Mutating a minibinder against a bacterial flagellar rod protein

A tyrosine stood near the middle of the target site, offering both an aromatic ring and a hydroxyl on a long, largely nonpolar helical surface. The target was a bacterial flagellar basal body rod protein N-terminal domain-containing protein, and its partner was a 63-residue minibinder.

Target sequence: MIDPAKTAISGLKAFGQKTAVVANNIANMNTDGFKKSRAVLEEGRPSGVKVTISQIDTPGSIVSAGDGSGETRETSNVALEEEVVNLITSHHGYSANLQTIKTWDEMTEMVIDLLA

Starting binder: SFEALSPESQREIEEVRREVEELNRRMGAFMEEVKEAAMPAVEREYGERGEDMLEPLRAIPPP

The predicted pose of the binder on its target:
Amino acid sequence: MIDPAKTAISGLKAFGQKTAVVANNIANMNTDGFKKSRAVLEEGRPSGVKVTISQIDTPGSIVSAGDGSGETRETSNVALEEEVVNLITSHHGYSANLQTIKTWDEMTEMVIDLLA
Amino acid sequence: SFEALSPESQREIEEVRREVEELNRRMGAFMEEVKEAAMPAVEREYGERGEDMLEPLRAIPPP
């Protein structure tokens, strides 16, 4: 009775981590030198979801410092369009696991209602 | 009735419910972080195009 819920919780945790990584990338897109991270989700054995988080070291752009000094700065390597897609797909995965939990909760209440 | 369940079953059900509530709260916090910390920076860098890029995120319902 509990095993399907525990598996879905693993999925909630994994997609929650992916969402947090993407949100952090977006929050730092204008932070000079920032390197984005990616969460890769895989099926766990025997069940659940495994998360691996890696930093992507692709260089940002080298631009003028903008203060007349002749110095340069390196932008982040975050691409907003990419992050938005990842955030939307991560939310879809989270919602799918949450629906499993809601179904489990409904079935649990029905069982409870049958007990004296 | 919930009380008819074994104490072990009661604890397990309560643990799942509590954990899901916490996870949903954290997901909500992540979406709020995007709105509070990221949106001004995106608007500054992208202007009106930034609003178009973030609009799909505003349509995502809270968990």
């Amino acid at each position: 009775m509990i095993d399907p819920a525990k598996t879905a919780i693993s999925g909630l945790k994994a997609f929650g981590q992916k969402t947090a990584v993407v949100a952090n990338n977006i929050a730092n897109m204008n932070t000079d030198g920032f390197k984005k991270s990616r969460a890769v989700l895989e099926e766990g054995r025997p069940s659940g979801v495994k998360v691996t988080i890696s930093q992507i070291d692709t260089p940002g752009s080298i631009v003028s410092a903008g203060d007349g000094s002749g110095e340069t700065r390196e932008t982040s390597n975050v691409a907003l369009e990419e992050e938005v897609v990842n955030l939307i797909t991560s939310h879809h995965g989270y919602s799918a696991n949450l629906q499993t939990i809601k179904t489990w909760d409904e079935m649990t209440e029905m069982v409870i209602d049958l007990l004296a | 009735s919930f009380e008819a369940l074994s104490p072990e079953s009661q604890r397990e059900i309560e643990e799942v419910r509590r954990e899901v509530e916490e996870l949903n709260r954290r997901m909500g916090a992540f979406m709020e972080e995007v709105k509070e910390a990221a949106m001004p920076a995106v608007e500054r860098e992208y202007g009106e195009r930034g609003e178009d890029m973030l609009e799909p995120l505003r349509a995502i319902p809270p968990p």

The binder laid a long first helix along the site, then doubled back with a short second helix and a tail. Every structure and binding outcome here came from prediction, and none was measured. A script chose each candidate's mutations and applied them to the template, meaning the best design so far. Mutated residues always belong to the binder.

1. Ser1Trp/Leu57Ile changed the binder's first residue, hydrogen-bonded to the target backbone at Ile112, Leu115 and Ala116, and a second-helix leucine resting on target Leu87. The predicted interaction lost strength against the template. Trp1 met target Val111 without those hydrogen bonds, and binder Phe2 and Ala4 lost their contacts, while Ile57 reached target Val84 and Leu87. A loosened N-terminus seemed the likelier cause.

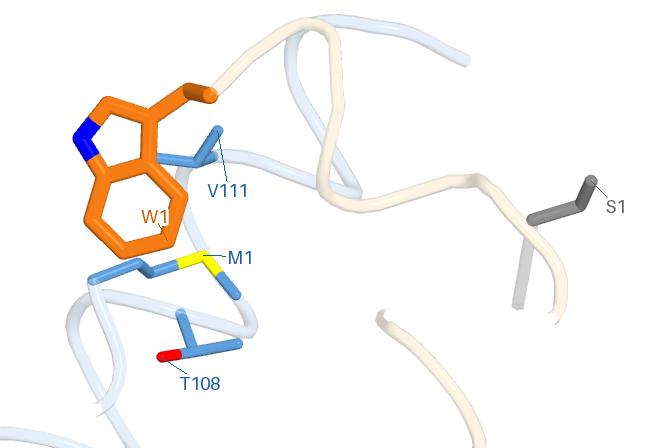
Ser1Trp near target Met1, Thr108 and Val111, with the old binder laid onto the new pose, the old side chain gray, the new one orange and target residues blue. Throughout, dashed lines are the polar contacts of just the one model drawn; some don't hold up in repeat predictions, and the text doesn't count them.

2. Ala41Thr/Pro61Tyr replaced a late first-helix residue and a tail residue, whose backbones hydrogen-bonded to target Asn30 and His91 respectively. Predicted affinity stayed about level, and the template was kept. Thr41 touched target Met29 and bonded to Asn30, whereas Tyr61 found no lasting partner, so a gain and a loss may have cancelled.

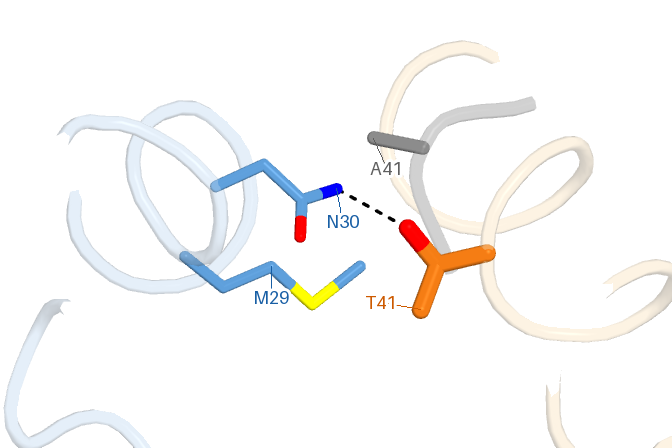
Ala41Thr beside target Met29 and Asn30.

3. Arg17Lys/Phe30Trp altered two first-helix residues, an arginine salt-bridged to target Asp105 and Glu109 and a phenylalanine lying on target Thr19 and Ala20. The modelled interaction was essentially unaffected, and neither mutation was retained. Lys17 kept only the Asp105 bridge, and Trp30 covered target Gly16 and Ala20. Preserving a positive charge and a nonpolar cover apparently sufficed.

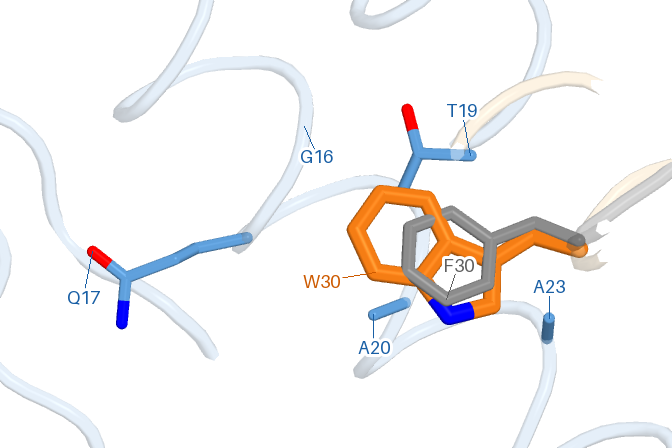
Phe30Trp with target Gly16, Thr19, Ala20 and Ala23.

4. Asn24Thr/Phe30Leu changed a mid-helix asparagine, which hydrogen-bonded to the target's central Tyr94 and touched Leu98, and the ring over target Thr19 and Ala20. The pair made a better predicted binder, which became the template. Thr24 kept the hydrogen bonds and leaned on Tyr94 itself, while Leu30 kept both of the ring's partners. Binder Met31 gained target His91 and binder Val34 gained target Leu87, although binder Arg49 lost its bridge to target Glu81. The helix may have seated more closely, but neither mutation could be credited alone.

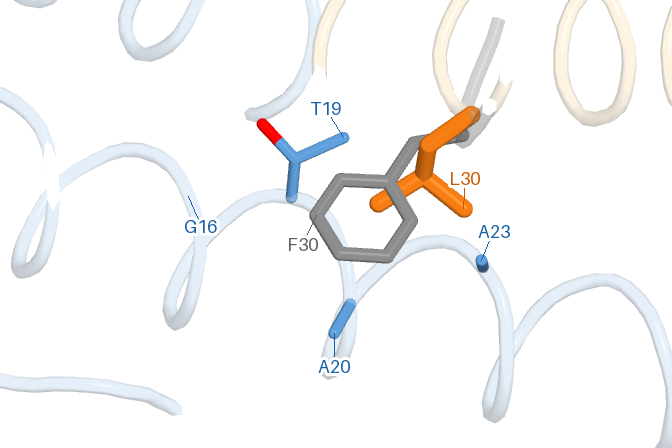
Phe30Leu with target Gly16, Thr19, Ala20 and Ala23.

5. Pro56Thr/Arg58Asn fell in the second helix, where the proline grazed target Ile88 and His91 and the arginine's backbone bonded to His91. The pair seemed binding-neutral in prediction and was dropped. Thr56 only brushed target Val84 and Ile88, and Asn58 had no stable contact. Gains elsewhere, including the restored bridge from binder Arg49 to target Glu81, brought no net benefit.

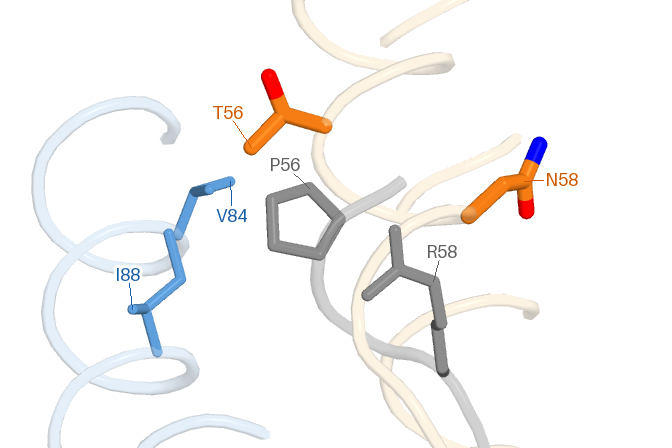
Pro56Thr/Arg58Asn near target Val84 and Ile88, with the old binder laid onto the new pose.

6. Ile13Phe/Val34Trp enlarged two first-helix residues, one set against target Trp104 and Thr108, the other against target Ala23 and Leu87. The predicted interaction lost a great deal of strength. The binder could not be placed reliably, so no new contacts could be read. Crowding by one or both rings was plausible but unconfirmed.

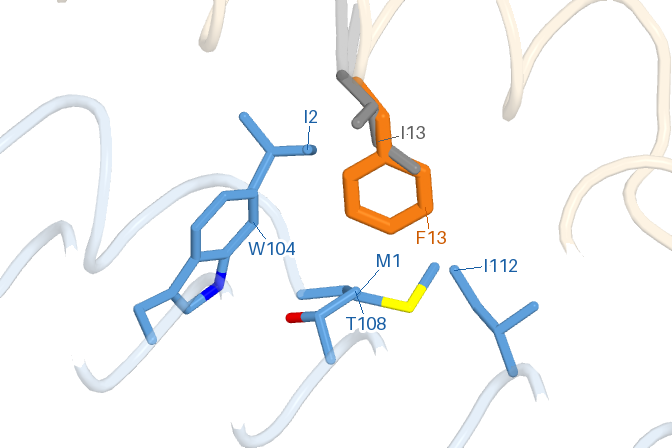
Ile13Phe with target Ile2, Trp104, Thr108 and Ile112.

7. Glu19Arg/Glu45Ile removed two first-helix acids. Glu19 had touched target Ile9 and paired with Lys13, while Glu45 had sat near the like-charged target Glu81. Predicted affinity fell relative to the template. Arg19 still touched Ile9 but brought positive charge beside Lys13, and Ile45 made no consistent contact. Trading a salt bridge for repulsion probably outweighed any relief near Glu81.

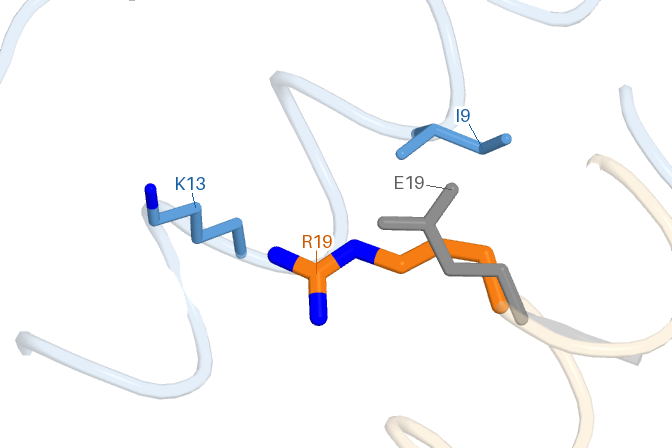
Glu19Arg beside target Ile9 and Lys13.

8. Thr24Asn/Met27Gln reverted the threonine bonded to target Tyr94 and replaced a methionine lying between target Thr19 and Tyr94. The computed interaction was largely unaffected, and the template stood. Asn24 kept the Tyr94 bonds and returned to target Leu98. Gln27 kept both of methionine's partners and hydrogen-bonded to Thr19, which may have offset the cost of placing an amide in the interface.

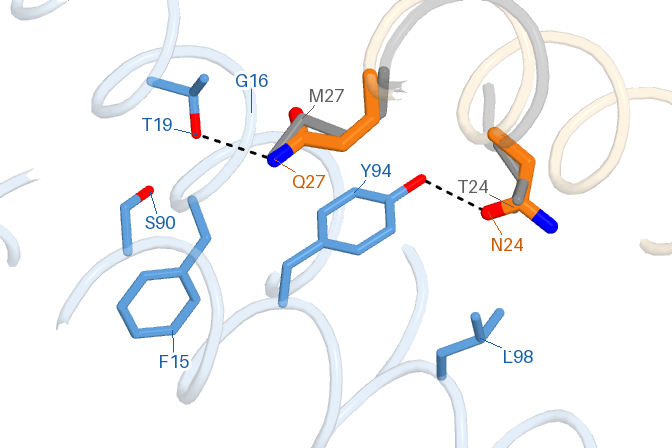
Thr24Asn/Met27Gln among target Phe15, Thr19, Tyr94 and Leu98.

9. Glu19Leu/Val34Leu replaced the glutamate paired with target Lys13 and the valine on target Ala23 and Leu87. The result was a poorer predicted binder than the template. Leu19 retained target Ile9 but could not form the salt bridge. Leu34 added target Ile26, yet binder Val20 left target Leu12 and the backbone of binder Thr24 lost its bond to Tyr94. The missing charge, a helix displaced by extra bulk, or both could have been responsible.

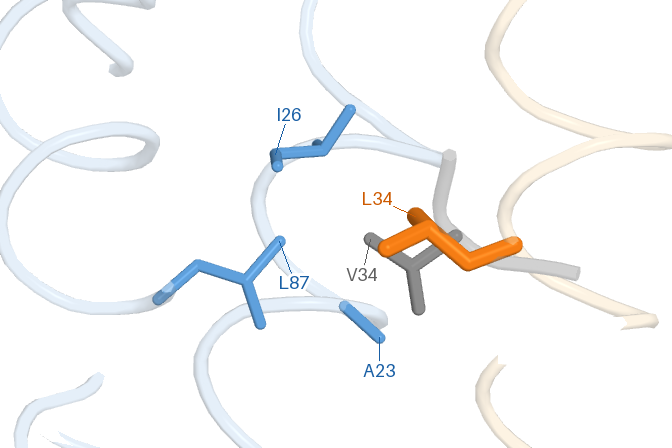
Val34Leu with target Ala23, Ile26 and Leu87.

10. Glu12Asp/Leu23Pro shortened an acid touching target Ile2 and replaced a leucine that lay on target Leu12 and Lys13, its backbone bonded to Tyr94. The pair seemed to hurt predicted binding severely. Both new residues kept those contacts, but binder Glu19 switched from target Lys13 to Lys6, and binder Val20 lost Leu12. Proline lacks the amide hydrogen a helix needs, so strain in the middle of the first helix was the likeliest explanation.

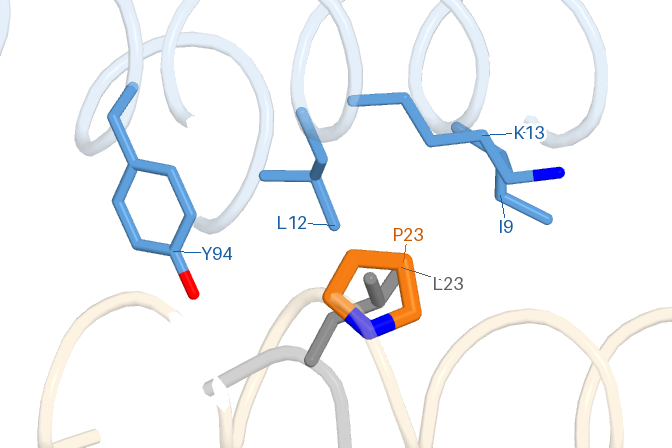
Leu23Pro with target Ile9, Leu12, Lys13 and Tyr94.

11. Leu23Trp/Ala38Leu enlarged that same leucine over target Leu12 and Lys13, along with a first-helix alanine facing target Ile26. The modelled interaction was disfavoured. Leu38 added target Val84, but Trp23 and binder Val20 both lost Leu12, and binder Thr24 lost its side-chain bond to Tyr94. The added bulk may have pried open the centre of the interface.

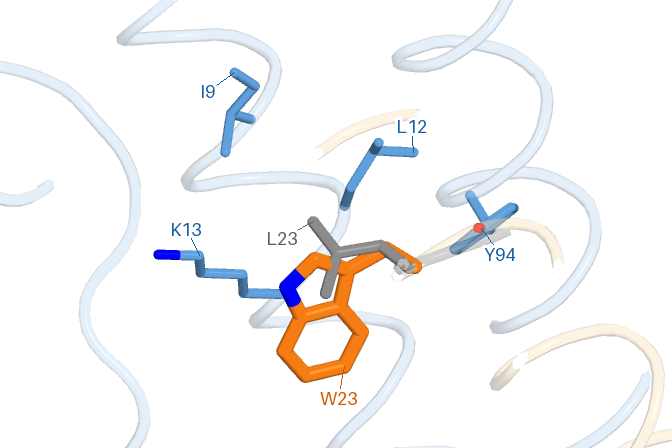
Leu23Trp with target Ile9, Leu12, Lys13 and Tyr94.

12. Glu12Asp/Leu57Glu changed the acid on target Ile2 and a leucine nestled among target Leu87, Ile88 and His91. This made a poorer predicted binder. Asp12 still touched Ile2, but Glu57 kept only His91, which binder Met31 and Ile60 both lost. A carboxylate probably suited this nonpolar patch badly, though Asp12 was never tested alone.

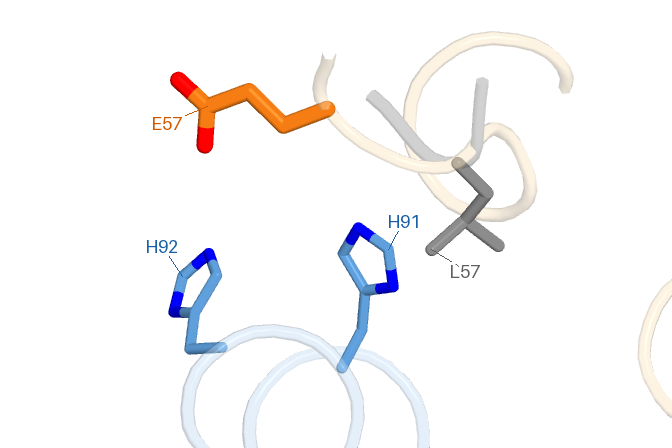
Leu57Glu near target His91 and His92, with the old binder laid onto the new pose.

13. Ile13Thr/Pro63Thr replaced the isoleucine on target Trp104 and Thr108 and the terminal proline, then lying on target Leu98 and Lys102. The mutations seemed to hurt predicted binding. Thr13 held only Trp104, Thr63 had no settled contact, and binder Ser1 lost its hydrogen bonds to the target backbone. Less nonpolar packing may have freed both ends of the binder.

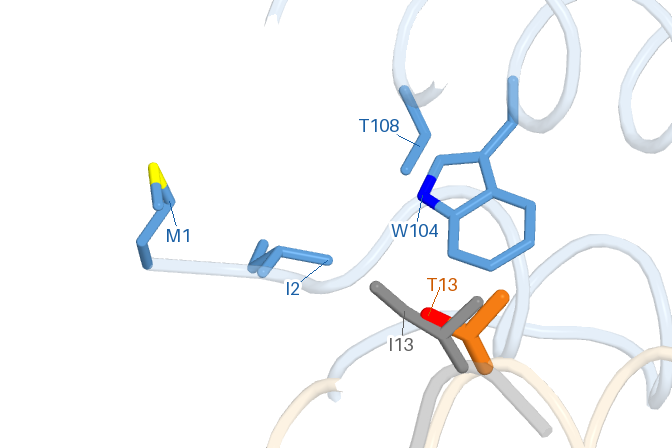
Ile13Thr with target Met1, Ile2, Trp104 and Thr108.

14. Met27Phe/Pro61Arg changed the methionine between target Thr19 and Tyr94 and a tail proline that only skimmed target Leu98 and Lys102. The predicted interaction gained strength, and this candidate became the template. Phe27 lay against target Gly16, His91 and Tyr94, and the Arg61 backbone bonded to His91. Glycine's lack of a side chain plausibly left room for a ring beside two aromatic neighbours, although the tail's new bond could also have contributed.

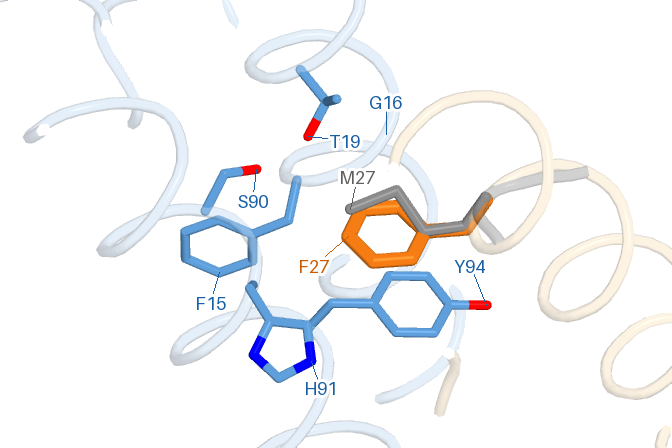
Met27Phe among target Gly16, Thr19, His91 and Tyr94.

15. Val34Leu/Pro63Asn altered the valine on target Ala23 and Leu87 and the terminal proline, which now rested on target Tyr94. Predicted affinity fell. Leu34 gained no partner, Asn63 merely grazed target Lys102, and binder Ala41 lost target Met29. Position 34 again appeared short of room, but the lost tail packing was an equally possible cause.

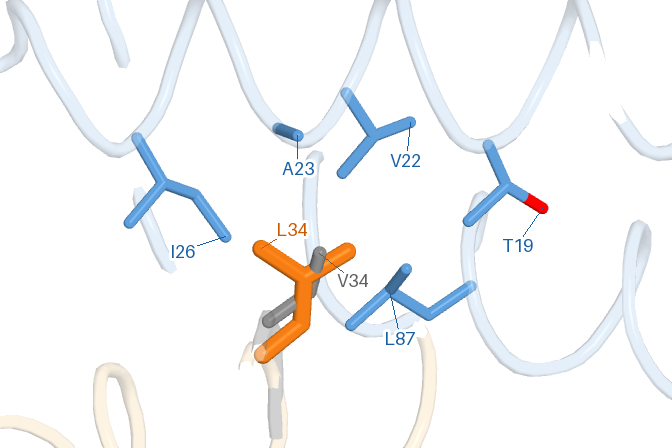
Val34Leu with target Val22, Ala23, Ile26 and Leu87.

16. Thr24Val/Tyr46Leu removed the hydroxyl bonded to target Tyr94 and a tyrosine at the end of the first helix, in light contact with target Leu80 and Glu81. The computed interaction was disfavoured. Leu46 settled against both residues. Val24 touched target Leu98 but kept only the backbone bond to Tyr94, and binder Val20 lost target Leu12. Since valine is close to threonine in shape, the missing hydrogen bond was a reasonable suspect.

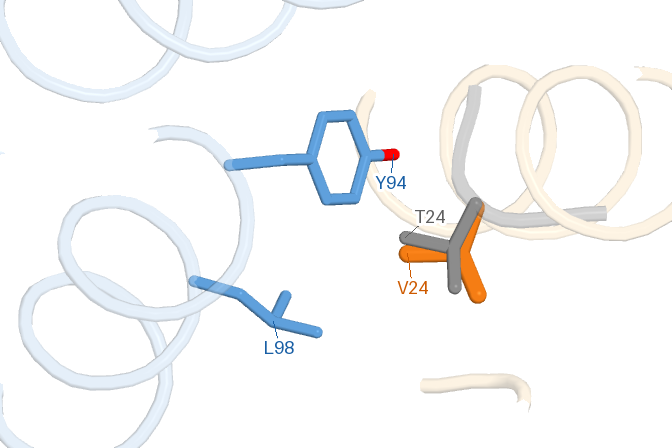
Thr24Val beside target Tyr94 and Leu98.

17. Phe27Tyr/Leu57Phe added a hydroxyl to the ring among target Gly16, His91 and Tyr94, and enlarged the leucine now on target Val84. The pair made a poorer predicted binder. Tyr27 bonded to His91 and shifted from Gly16 to Thr19, while Phe57 reached target Leu87, Ile88 and His91, and binder Pro56 lost Ile88. These contacts looked reasonable and did not clearly explain the decline.

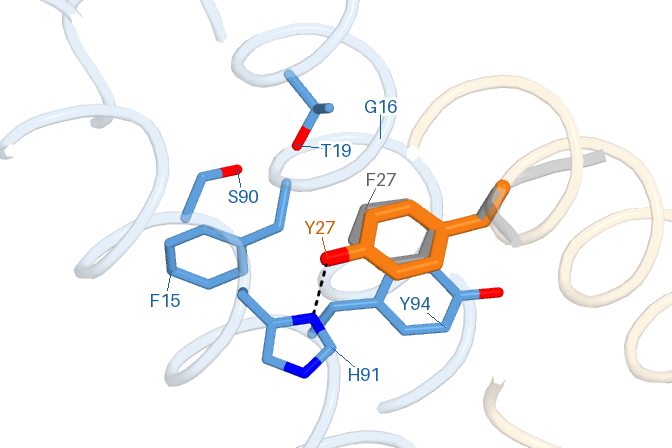
Phe27Tyr among target Gly16, Thr19, His91 and Tyr94.

18. Val16Ile/Glu43Arg changed a first-helix valine surrounded by target Ile2, Ala5, Ile9 and Trp104, and a glutamate with no regular target partner. The pair seemed binding-neutral in prediction and was not kept. Ile16 added target Lys6, binder Glu12 lost Ile2, and Arg43 remained unengaged. The site apparently tolerated another methyl group without rewarding it.

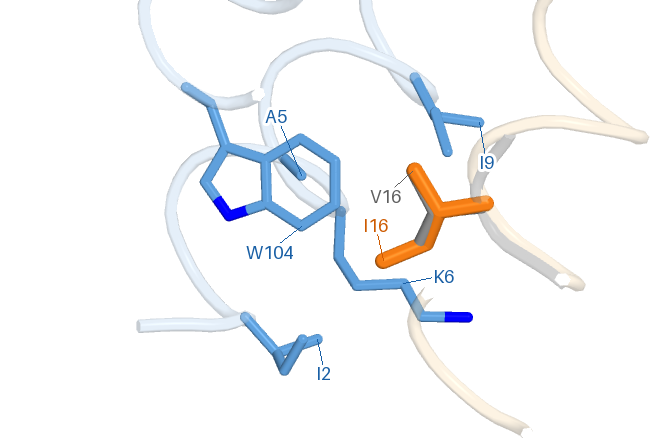
Val16Ile among target Ile2, Ala5, Lys6, Ile9 and Trp104.

19. Ser9Thr/Pro40Ala changed residues near opposite ends of the first helix, neither in sustained contact with the target. The predicted interaction gained strength over the template, and both mutations were kept. Thr9 just brushed target Met1, Ala40 stayed clear, and binder Tyr46 settled onto target Glu81. The contacts explained little, though removing a helical proline may have steadied the helix.

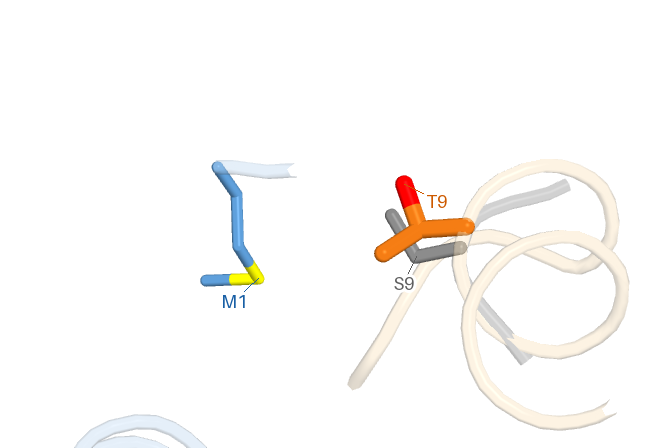
Ser9Thr near target Met1.

Candidate 19 was the best design overall. It carried Ser9Thr/Asn24Thr/Met27Phe/Phe30Leu/Pro40Ala/Pro61Arg and was predicted to bind far better than the starting design, with a confidently modelled interface.

Final binder: SFEALSPETQREIEEVRREVEELTRRFGALMEEVKEAAMAAVEREYGERGEDMLEPLRAIRPP

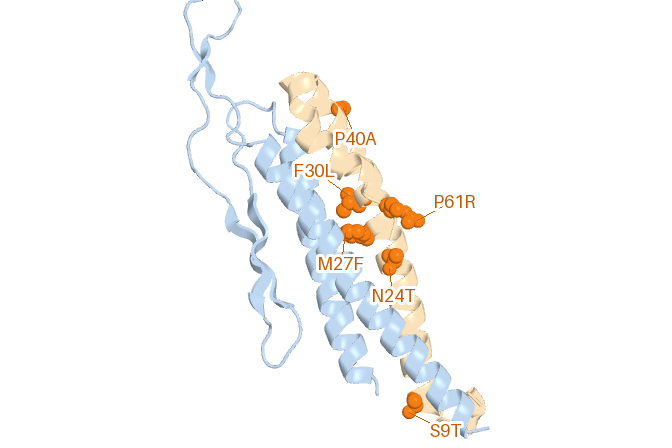
The whole final complex, with the target pale blue, the binder pale orange and side chains that differ from the start as orange spheres.

The predictions favoured a long helix with a closely fitted nonpolar face. At its centre, they favoured phenylalanine at binder position 27 against target Gly16, His91 and Tyr94, a small hydrogen-bonding threonine or asparagine at 24 for Tyr94, and leucine at 30 over target Thr19 and Ala20. Binder Ile13, Val16, Val20 and Leu23 supplied aliphatic packing from target Trp104 to Leu12, and the compact binder Val34 covered target Ala23 and Leu87.

Around that face, the favoured designs kept an acid at binder position 19 for target Lys13 and a base at 17 for target Asp105. They also kept leucine at 57 near target Val84, a tail backbone bonded to target His91, and an N-terminus bonded to the target backbone at Ile112 and Leu115.

The predictions argued most strongly against proline at binder position 23 and against large rings at 13 and 34 together. Candidates also fared worse with extra bulk at 1, 23 or 34, threonine at 13, no acid at 19, valine at 24, tyrosine at 27, or glutamate or phenylalanine at 57. Because mutations came in pairs, each single-position preference remained an inference.